# Substitutions in an antibody against the thioesterase THEM4

A loop tyrosine, surrounded by light-chain residues, marked the site where an antibody Fv met its target, the acyl-coenzyme A thioesterase THEM4 from Desulfobulbales. Beside it lay strands rich in arginine and lysine. All structures and binding effects described here were computed, and none was measured.

Target sequence: MTKHVPDRHAVSSHRYCLMCGCDNPLSFGLDFKLDSNNIAAATFRPDENLQGYQGIVHGGVLSALLDTAMAQCLLKQNIEALTGELTIRFYQPVACNSLLSIRAWVDSSLPPLFHLRAEILVDDRLACKARAKFMQR

Starting Fv: VH: QVQLVQSGAEVKKPGASVKVSCKGSGYIFPYYPIHWVRQAPGQRLEWIGEISASTDFKRYNQKFKGRVTLTVDISASTAYMELSSLRSEDTAVYYCAREDNDIEALEIWGQGTLVTVSS VL: DVVMTQSPLSLPVTPGEPASISCRSSQSLSYLNLDADLNWYLQKPGQSPQLLIYGASNRASGVPDRFSGSGSGTDFTLKISRVEAEDVGVYYCMQDIGVPYTFGQGTKVEIK

Modelled complex:
Amino acid sequence: MTKHVPDRHAVSSHRYCLMCGCDNPLSFGLDFKLDSNNIAAATFRPDENLQGYQGIVHGGVLSALLDTAMAQCLLKQNIEALTGELTIRFYQPVACNSLLSIRAWVDSSLPPLFHLRAEILVDDRLACKARAKFMQR
Amino acid sequence: QVQLVQSGAEVKKPGASVKVSCKGSGYIFPYYPIHWVRQAPGQRLEWIGEISASTDFKRYNQKFKGRVTLTVDISASTAYMELSSLRSEDTAVYYCAREDNDIEALEIWGQGTLVTVSS
Amino acid sequence: DVVMTQSPLSLPVTPGEPASISCRSSQSLSYLNLDADLNWYLQKPGQSPQLLIYGASNRASGVPDRFSGSGSGTDFTLKISRVEAEDVGVYYCMQDIGVPYTFGQGTKVEIK
């Protein structure tokens, strides 16, 4: 029987990540921290290179921030999982160069299934939110 | 059938603490967040906070920060709300409610627990 | 905190007649006229609140079709097309766009 090798996805799977990978030159450089209540959080200031309509952050960029926050929430708890379903609601356009506050948490779990939620706030007002189903690898 | 059954009425003195229980049945308890809402006599409903049963994730109304603690015991399918440093203004009926994942609203409510704070 | 304001606060009705309750929020609860983070509850005398409407316009399971919700942005309405005796109680709107979730003052519906 082959010796169990640690899951390389837990260590190396995100070093080239577009959102948080330190080895990806296009990376947004997000650095999520997990607090004592297992909330993952980061801040981010998207510049004009991330716009959709002129001066407005692309909705797809906001979606990627939310998905990454939820993925990082699990990863910081040593859970490698894939996004199976992602639902996003937007509450206002987000101007480029706004400071985004990004938060994610596990809403419920029944391994290998995890339900997650995430939010992006601008000036303490909700800009968009997500819920997702993640399946543990 | 899905139910939330709360502990019985409590009478407390100012400065004491109270711990109200909320037992869920008829569903997979860790799958749904539990919210707590109170209603003082003749007043509107007031949201206290929420807890994810499976992850201990919590959010509180800042009005109660430092005085309220939400917990769960998954093996007992029971959520708890503890309110400390009680004042006469804390006299209210305390409800637990289950949020539904699909509609994201408080669909199932407990019967309520009257907490009376008097000297 | 988002402030929710209901009117009227007292609504005496005759059975068989329509009723209408207004709810305003201090900030928008919707975007582009899509579903709003606005719910309606009925608290019958001596009972726990029960969900009537979620997302401003969707009836909860088991709620009669004489109840309807509408509105977007900051202005919302609950309508009862034909009030029945069992509809008496206090009606609350609630926002769940952000914490703390907040309720309106309540509208007491009673038979006159």

The prefixes H: and L: mark the antibody's heavy and light chains, and unprefixed residues belong to the target. Numbering is sequential along each chain.

In the starting model, that tyrosine, Tyr91, touched L:Tyr31, L:Asp37 and L:Ile97. Salt bridges joined L:Asp37 to Arg89 and Lys129, H:Glu99 to Arg117, and H:Glu104 to Arg131, while CDR-H1 and CDR-H2 followed the strand from Trp105 to Leu110. Each variant was built on and compared with the current lead, initially this Fv.

## H:Asn101Phe

With H:Asn101Phe in CDR-H3, the modelled interaction got much stronger. The asparagine had made a backbone hydrogen bond to Arg131. Phenylalanine instead lay against Asp107, His115, Arg117, Arg131, Ala132 and Lys133. Long charged side chains offer considerable nonpolar surface, and their cationic ends can attract aromatic rings, which probably explains the fit. This variant became the current lead.

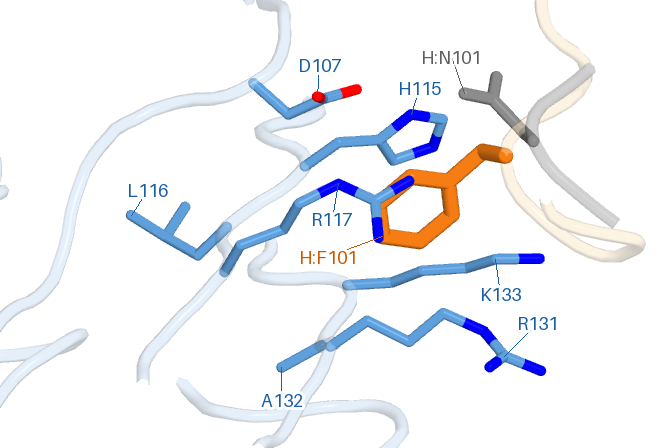
H:Asn101Phe, with the old side chain gray and the new one orange, among blue target residues including Asp107, His115, Arg117, Arg131 and Lys133. Only one of the repeated predictions is pictured each time, with dashes for its possible hydrogen bonds; a bond that most other predictions lack is treated as absent in the text.

## H:Phe57Ala/L:Tyr31Thr

The pair H:Phe57Ala/L:Tyr31Thr was predicted to be advantageous. In CDR-H2, alanine gave up the ring's packing against Ile39 and Trp105. In CDR-L1, threonine touched Arg89 and Tyr91, where tyrosine had covered Phe90 through Pro93.

Elsewhere, hydrogen bonds formed from H:Pro30 and H:Ser54 to Ser109 and from H:Thr55 to Asn38. H:Asp102 no longer sat near the like-charged Glu85, although L:Asp35 lost its bond to Arg89. Smaller side chains may have let the loops settle better, but neither substitution can be credited alone. Both were carried forward.

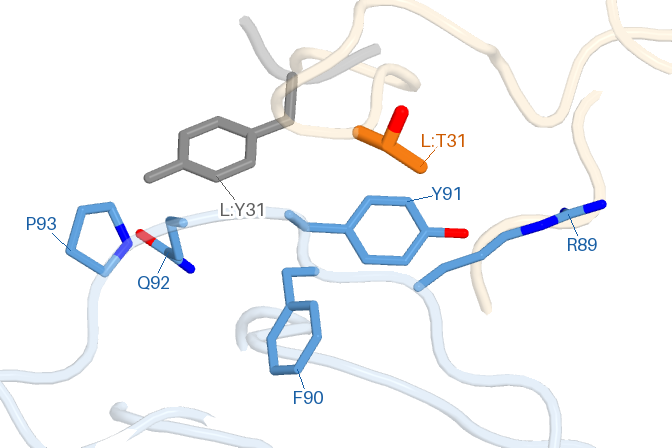
L:Tyr31Thr beside the target stretch from Arg89 to Pro93.

## H:Lys58Leu/H:Arg59Tyr

H:Lys58Leu/H:Arg59Tyr in CDR-H2 was predicted to destabilize the complex. The lysine had rested against Asn37 and bonded to it backbone to backbone, whereas leucine found no lasting partner. Tyrosine kept the arginine's contact with Trp105 and reached Ile39, but could not replace its salt bridge to Glu119. The recently gained bonds from H:Pro30 and H:Thr55 also disappeared. Nonpolar contact seemed a poor trade for these polar links, and the pair was dropped.

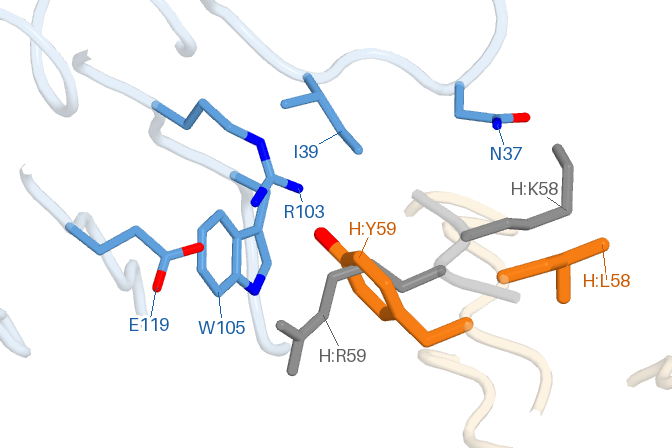
H:Lys58Leu/H:Arg59Tyr with Asn37, Ile39, Trp105 and Glu119.

## L:Leu32Phe

L:Leu32Phe in CDR-L1 was predicted to be tolerated, without clear gain. Phenylalanine preserved the backbone bond to Phe90 and the contacts from Phe90 to Gln92, and extended to Pro93. That extra reach apparently added little, so leucine stayed.

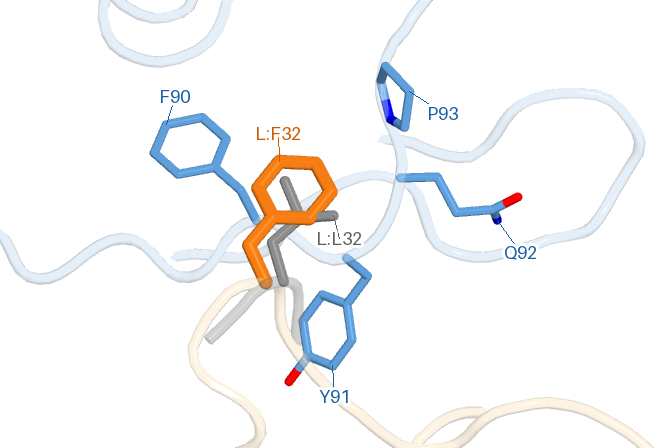
L:Leu32Phe alongside Phe90, Tyr91, Gln92 and Pro93.

## L:Ser30Asn

The modelled interaction got weaker with L:Ser30Asn. Serine and asparagine alike only grazed Tyr91 from this CDR-L1 position. Nearby, L:Gln27 lost contact with Arg125, hinting at a shifted loop, but the direct contacts did not explain the result. Serine was retained.

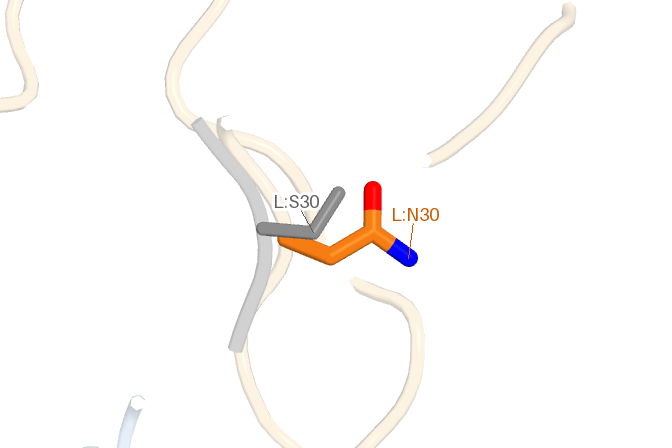
L:Ser30Asn, with no target residue near enough to be drawn.

## H:Phe101Ser/L:Thr31Met

Together, H:Phe101Ser/L:Thr31Met were predicted to be severely damaging. Serine scarcely reached the patch that phenylalanine had covered, and methionine kept Tyr91 but lost Arg89. The H:Arg59 salt bridge to Glu119 and the L:Leu32 backbone bond to Phe90 went too. Given the earlier effect of H:Asn101Phe alone, removing the ring was probably a major cause, though methionine may have contributed. The current lead stood.

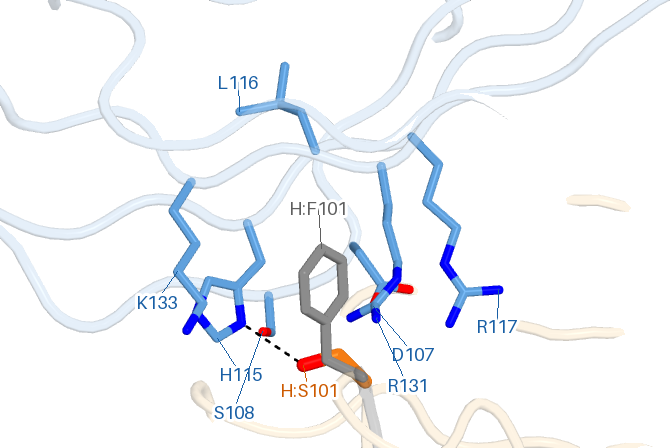
H:Phe101Ser facing Asp107, His115, Arg117, Arg131 and Lys133.

## H:Lys58Ser/H:Arg59Tyr

H:Lys58Ser/H:Arg59Tyr weakened the modelled interaction and was set aside. Serine lost the backbone bond to Asn37, while tyrosine touched Ile39 in place of Trp105 and Glu119. The backbone bonds of H:Pro30 and H:Thr55 again vanished. Both variants at these positions shared H:Arg59Tyr, making it a plausible cause, but both also removed the lysine.

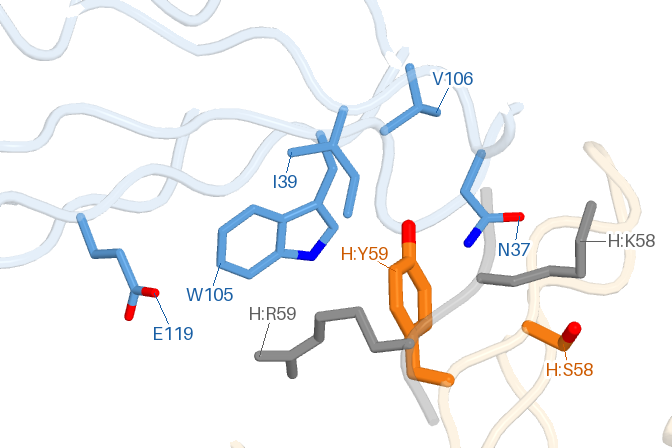
H:Lys58Ser/H:Arg59Tyr near Asn37, Ile39, Trp105 and Glu119.

## H:Pro33Ala/H:Ser54Asp

Predicted binding hardly changed with H:Pro33Ala/H:Ser54Asp. Alanine in CDR-H1 met Asp107 as proline had. Aspartate in CDR-H2 still hydrogen-bonded to Ser109, though no longer to its backbone. H:Phe101 gained contact with Leu116 while H:Tyr31 lost its bond to His115, so small changes may have cancelled. Neither substitution was kept.

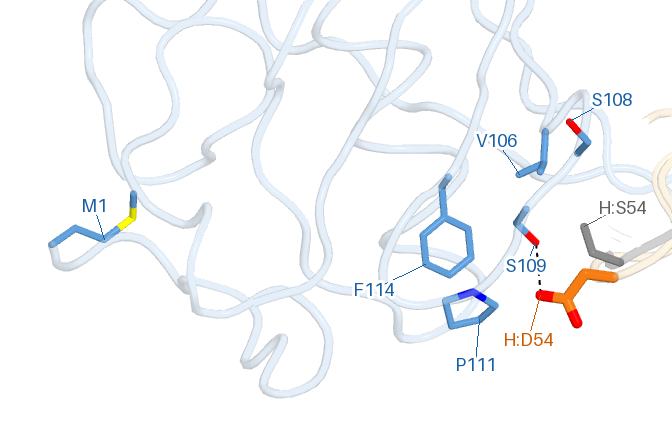
H:Ser54Asp with nearby Val106, Ser108, Ser109 and Pro111.

## L:Asp37Glu

In CDR-L1, L:Asp37Glu was predicted to be damaging. Glutamate made the same salt bridges to Arg89 and Lys129 and the same hydrogen bond and packing with Tyr91, so the contacts offered no explanation. Perhaps the longer side chain needed a less comfortable conformation to reach those partners. Aspartate remained.

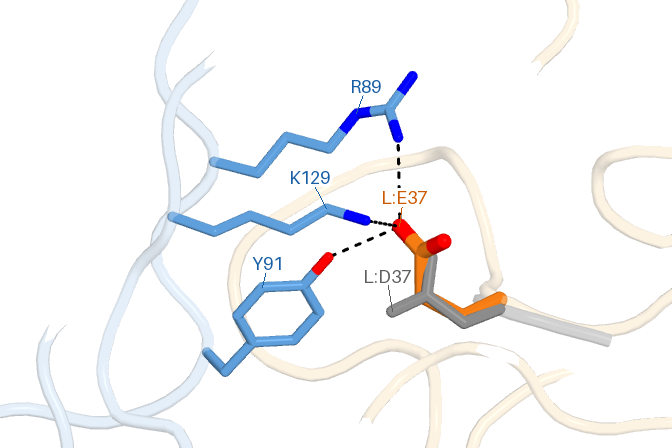
L:Asp37Glu among Arg89, Tyr91 and Lys129.

## H:Pro30Gln/L:Asp96Gly

The combination H:Pro30Gln/L:Asp96Gly left the modelled interaction about as strong as before. Glutamine in CDR-H1 maintained the backbone bond to Ser109 and added contact with Leu110. In CDR-L3, glycine, like aspartate, merely brushed Lys129. H:Glu104 lost its packing against Arg131, possibly offsetting any gain, and the current lead was unchanged.

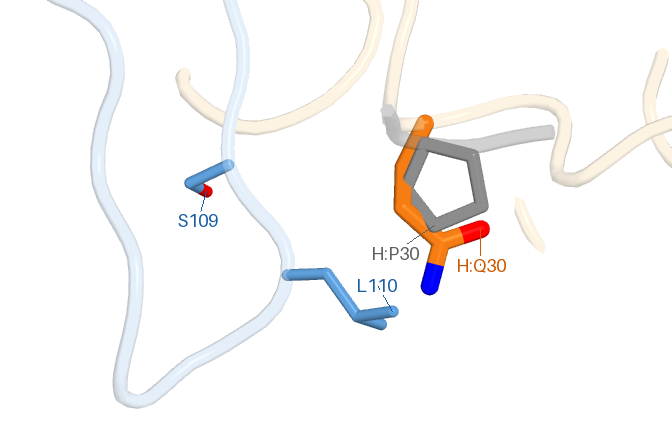
H:Pro30Gln next to Ser109 and Leu110.

## H:Pro30Lys/H:Tyr31Arg

H:Pro30Lys/H:Tyr31Arg was predicted to be roughly neutral and was not adopted. Lysine exchanged the Ser109 backbone bond for contact with Leu110. Arginine kept the tyrosine's backbone bond to Ser108 and its contact with Leu110, but lost Leu113 and His115. These losses had little net effect, suggesting that this part of CDR-H1 was forgiving.

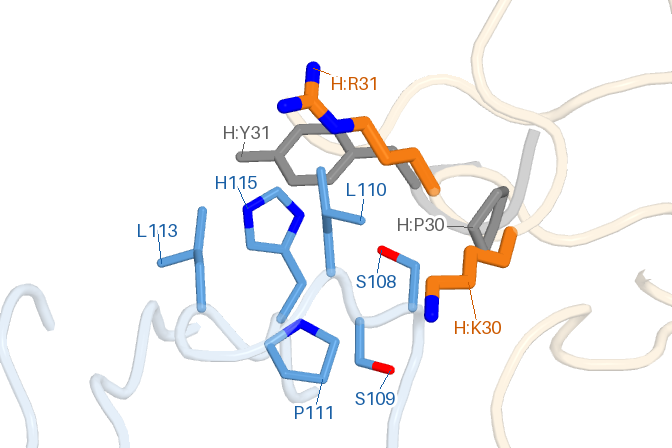
H:Pro30Lys/H:Tyr31Arg with Ser108, Ser109, Leu110, Leu113 and His115.

## H:Pro30Leu

No clear change in predicted stability followed H:Pro30Leu. Leucine made the same backbone bond to Ser109 and nothing more, so its larger side chain appeared to go unused. The current lead kept proline.

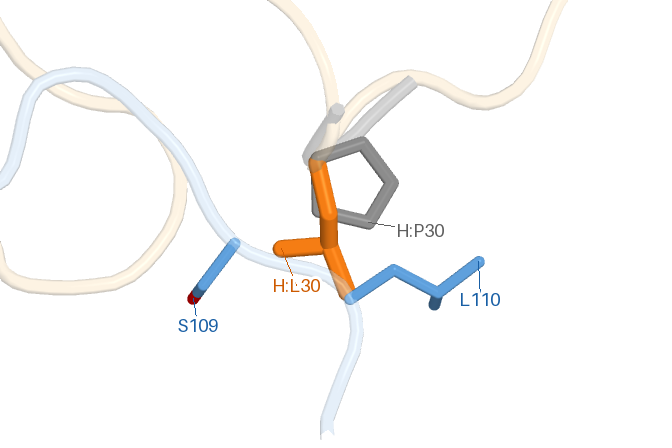
H:Pro30Leu beside Ser109 and Leu110.

## H:Pro30Thr/L:Thr31Ser

H:Pro30Thr/L:Thr31Ser was predicted to stabilize the complex. H:Thr30 kept the main-chain bond to Ser109 and added another to that residue's backbone, as a hydroxyl group can and proline's ring cannot. L:Ser31 preserved the contacts with Arg89 and Tyr91, and H:Ser52 gained a bond to the Val106 backbone. Better hydrogen bonding along the strand was a likely reason, although neither substitution was tested alone. The variant became the current lead.

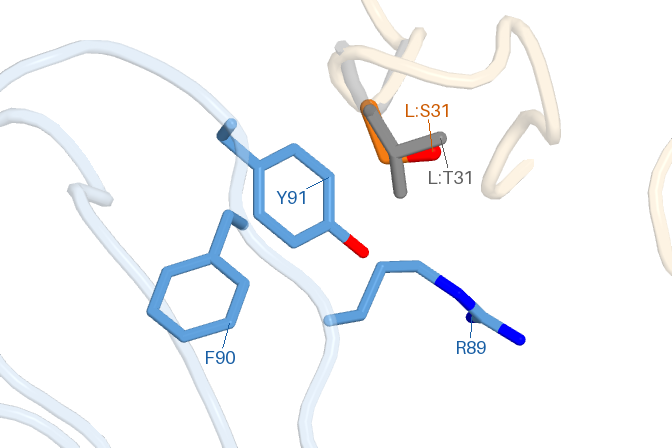
L:Thr31Ser near Arg89, Phe90 and Tyr91.

## L:Leu32Phe/L:Gly98Gln

The modelled interaction stayed much the same with L:Leu32Phe/L:Gly98Gln. Phenylalanine added Gln92 and Pro93 to the leucine's contacts. In CDR-L3, where glycine had no stable partner, glutamine bonded to the backbones of Asp124 and Leu126. L:Asp96 gained a backbone bond to Lys129, while L:Ser31 lost Arg89. New hydrogen bonds may only have repaid the cost of displacing water, and the pair was not kept.

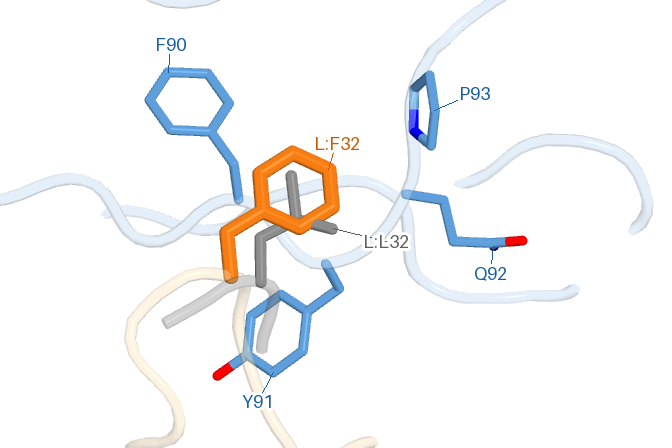
L:Leu32Phe against the target stretch from Phe90 to Pro93.

## The resulting design

The best design overall carried H:Pro30Thr/H:Phe57Ala/H:Asn101Phe/L:Tyr31Ser relative to the start. Its modelled interaction was much stronger than that of the starting Fv, and its interface was predicted with confidence.

Final Fv: VH: QVQLVQSGAEVKKPGASVKVSCKGSGYIFTYYPIHWVRQAPGQRLEWIGEISASTDAKRYNQKFKGRVTLTVDISASTAYMELSSLRSEDTAVYYCAREDFDIEALEIWGQGTLVTVSS VL: DVVMTQSPLSLPVTPGEPASISCRSSQSLSSLNLDADLNWYLQKPGQSPQLLIYGASNRASGVPDRFSGSGSGTDFTLKISRVEAEDVGVYYCMQDIGVPYTFGQGTKVEIK

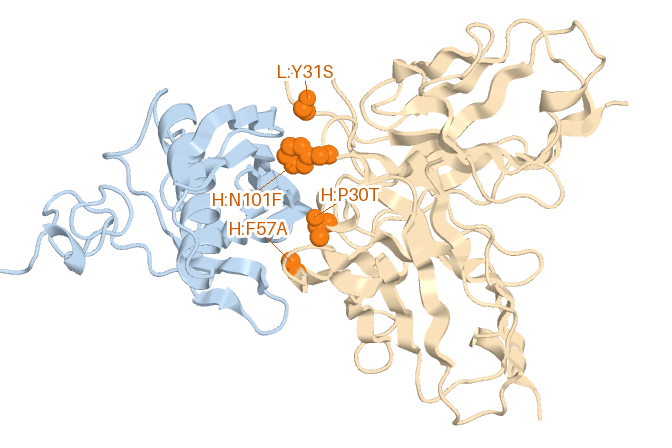
The whole final complex, with the target pale blue, the binder pale orange and side chains that differ from the start as orange spheres.

## What this target wants from a binder

Most clearly, the predictions favored an aromatic ring, H:Phe101, against the patch around His115, Arg117 and Arg131. The acidic H:Glu99, H:Glu104 and L:Asp37 paired with the site's basic residues, while L:Leu32 and L:Ile97 gave Tyr91 nonpolar neighbors. On evidence from paired substitutions only, the predictions also favored small side chains, as in H:Ala57 and L:Ser31, and the hydroxyl of H:Thr30 beside Ser109.

They argued against shrinking H:Phe101, lengthening L:Asp37, replacing H:Lys58 and H:Arg59 together, or changing L:Ser30 to asparagine. Extra contact with Pro93 or Leu110 brought no clear predicted benefit in the variants that made it.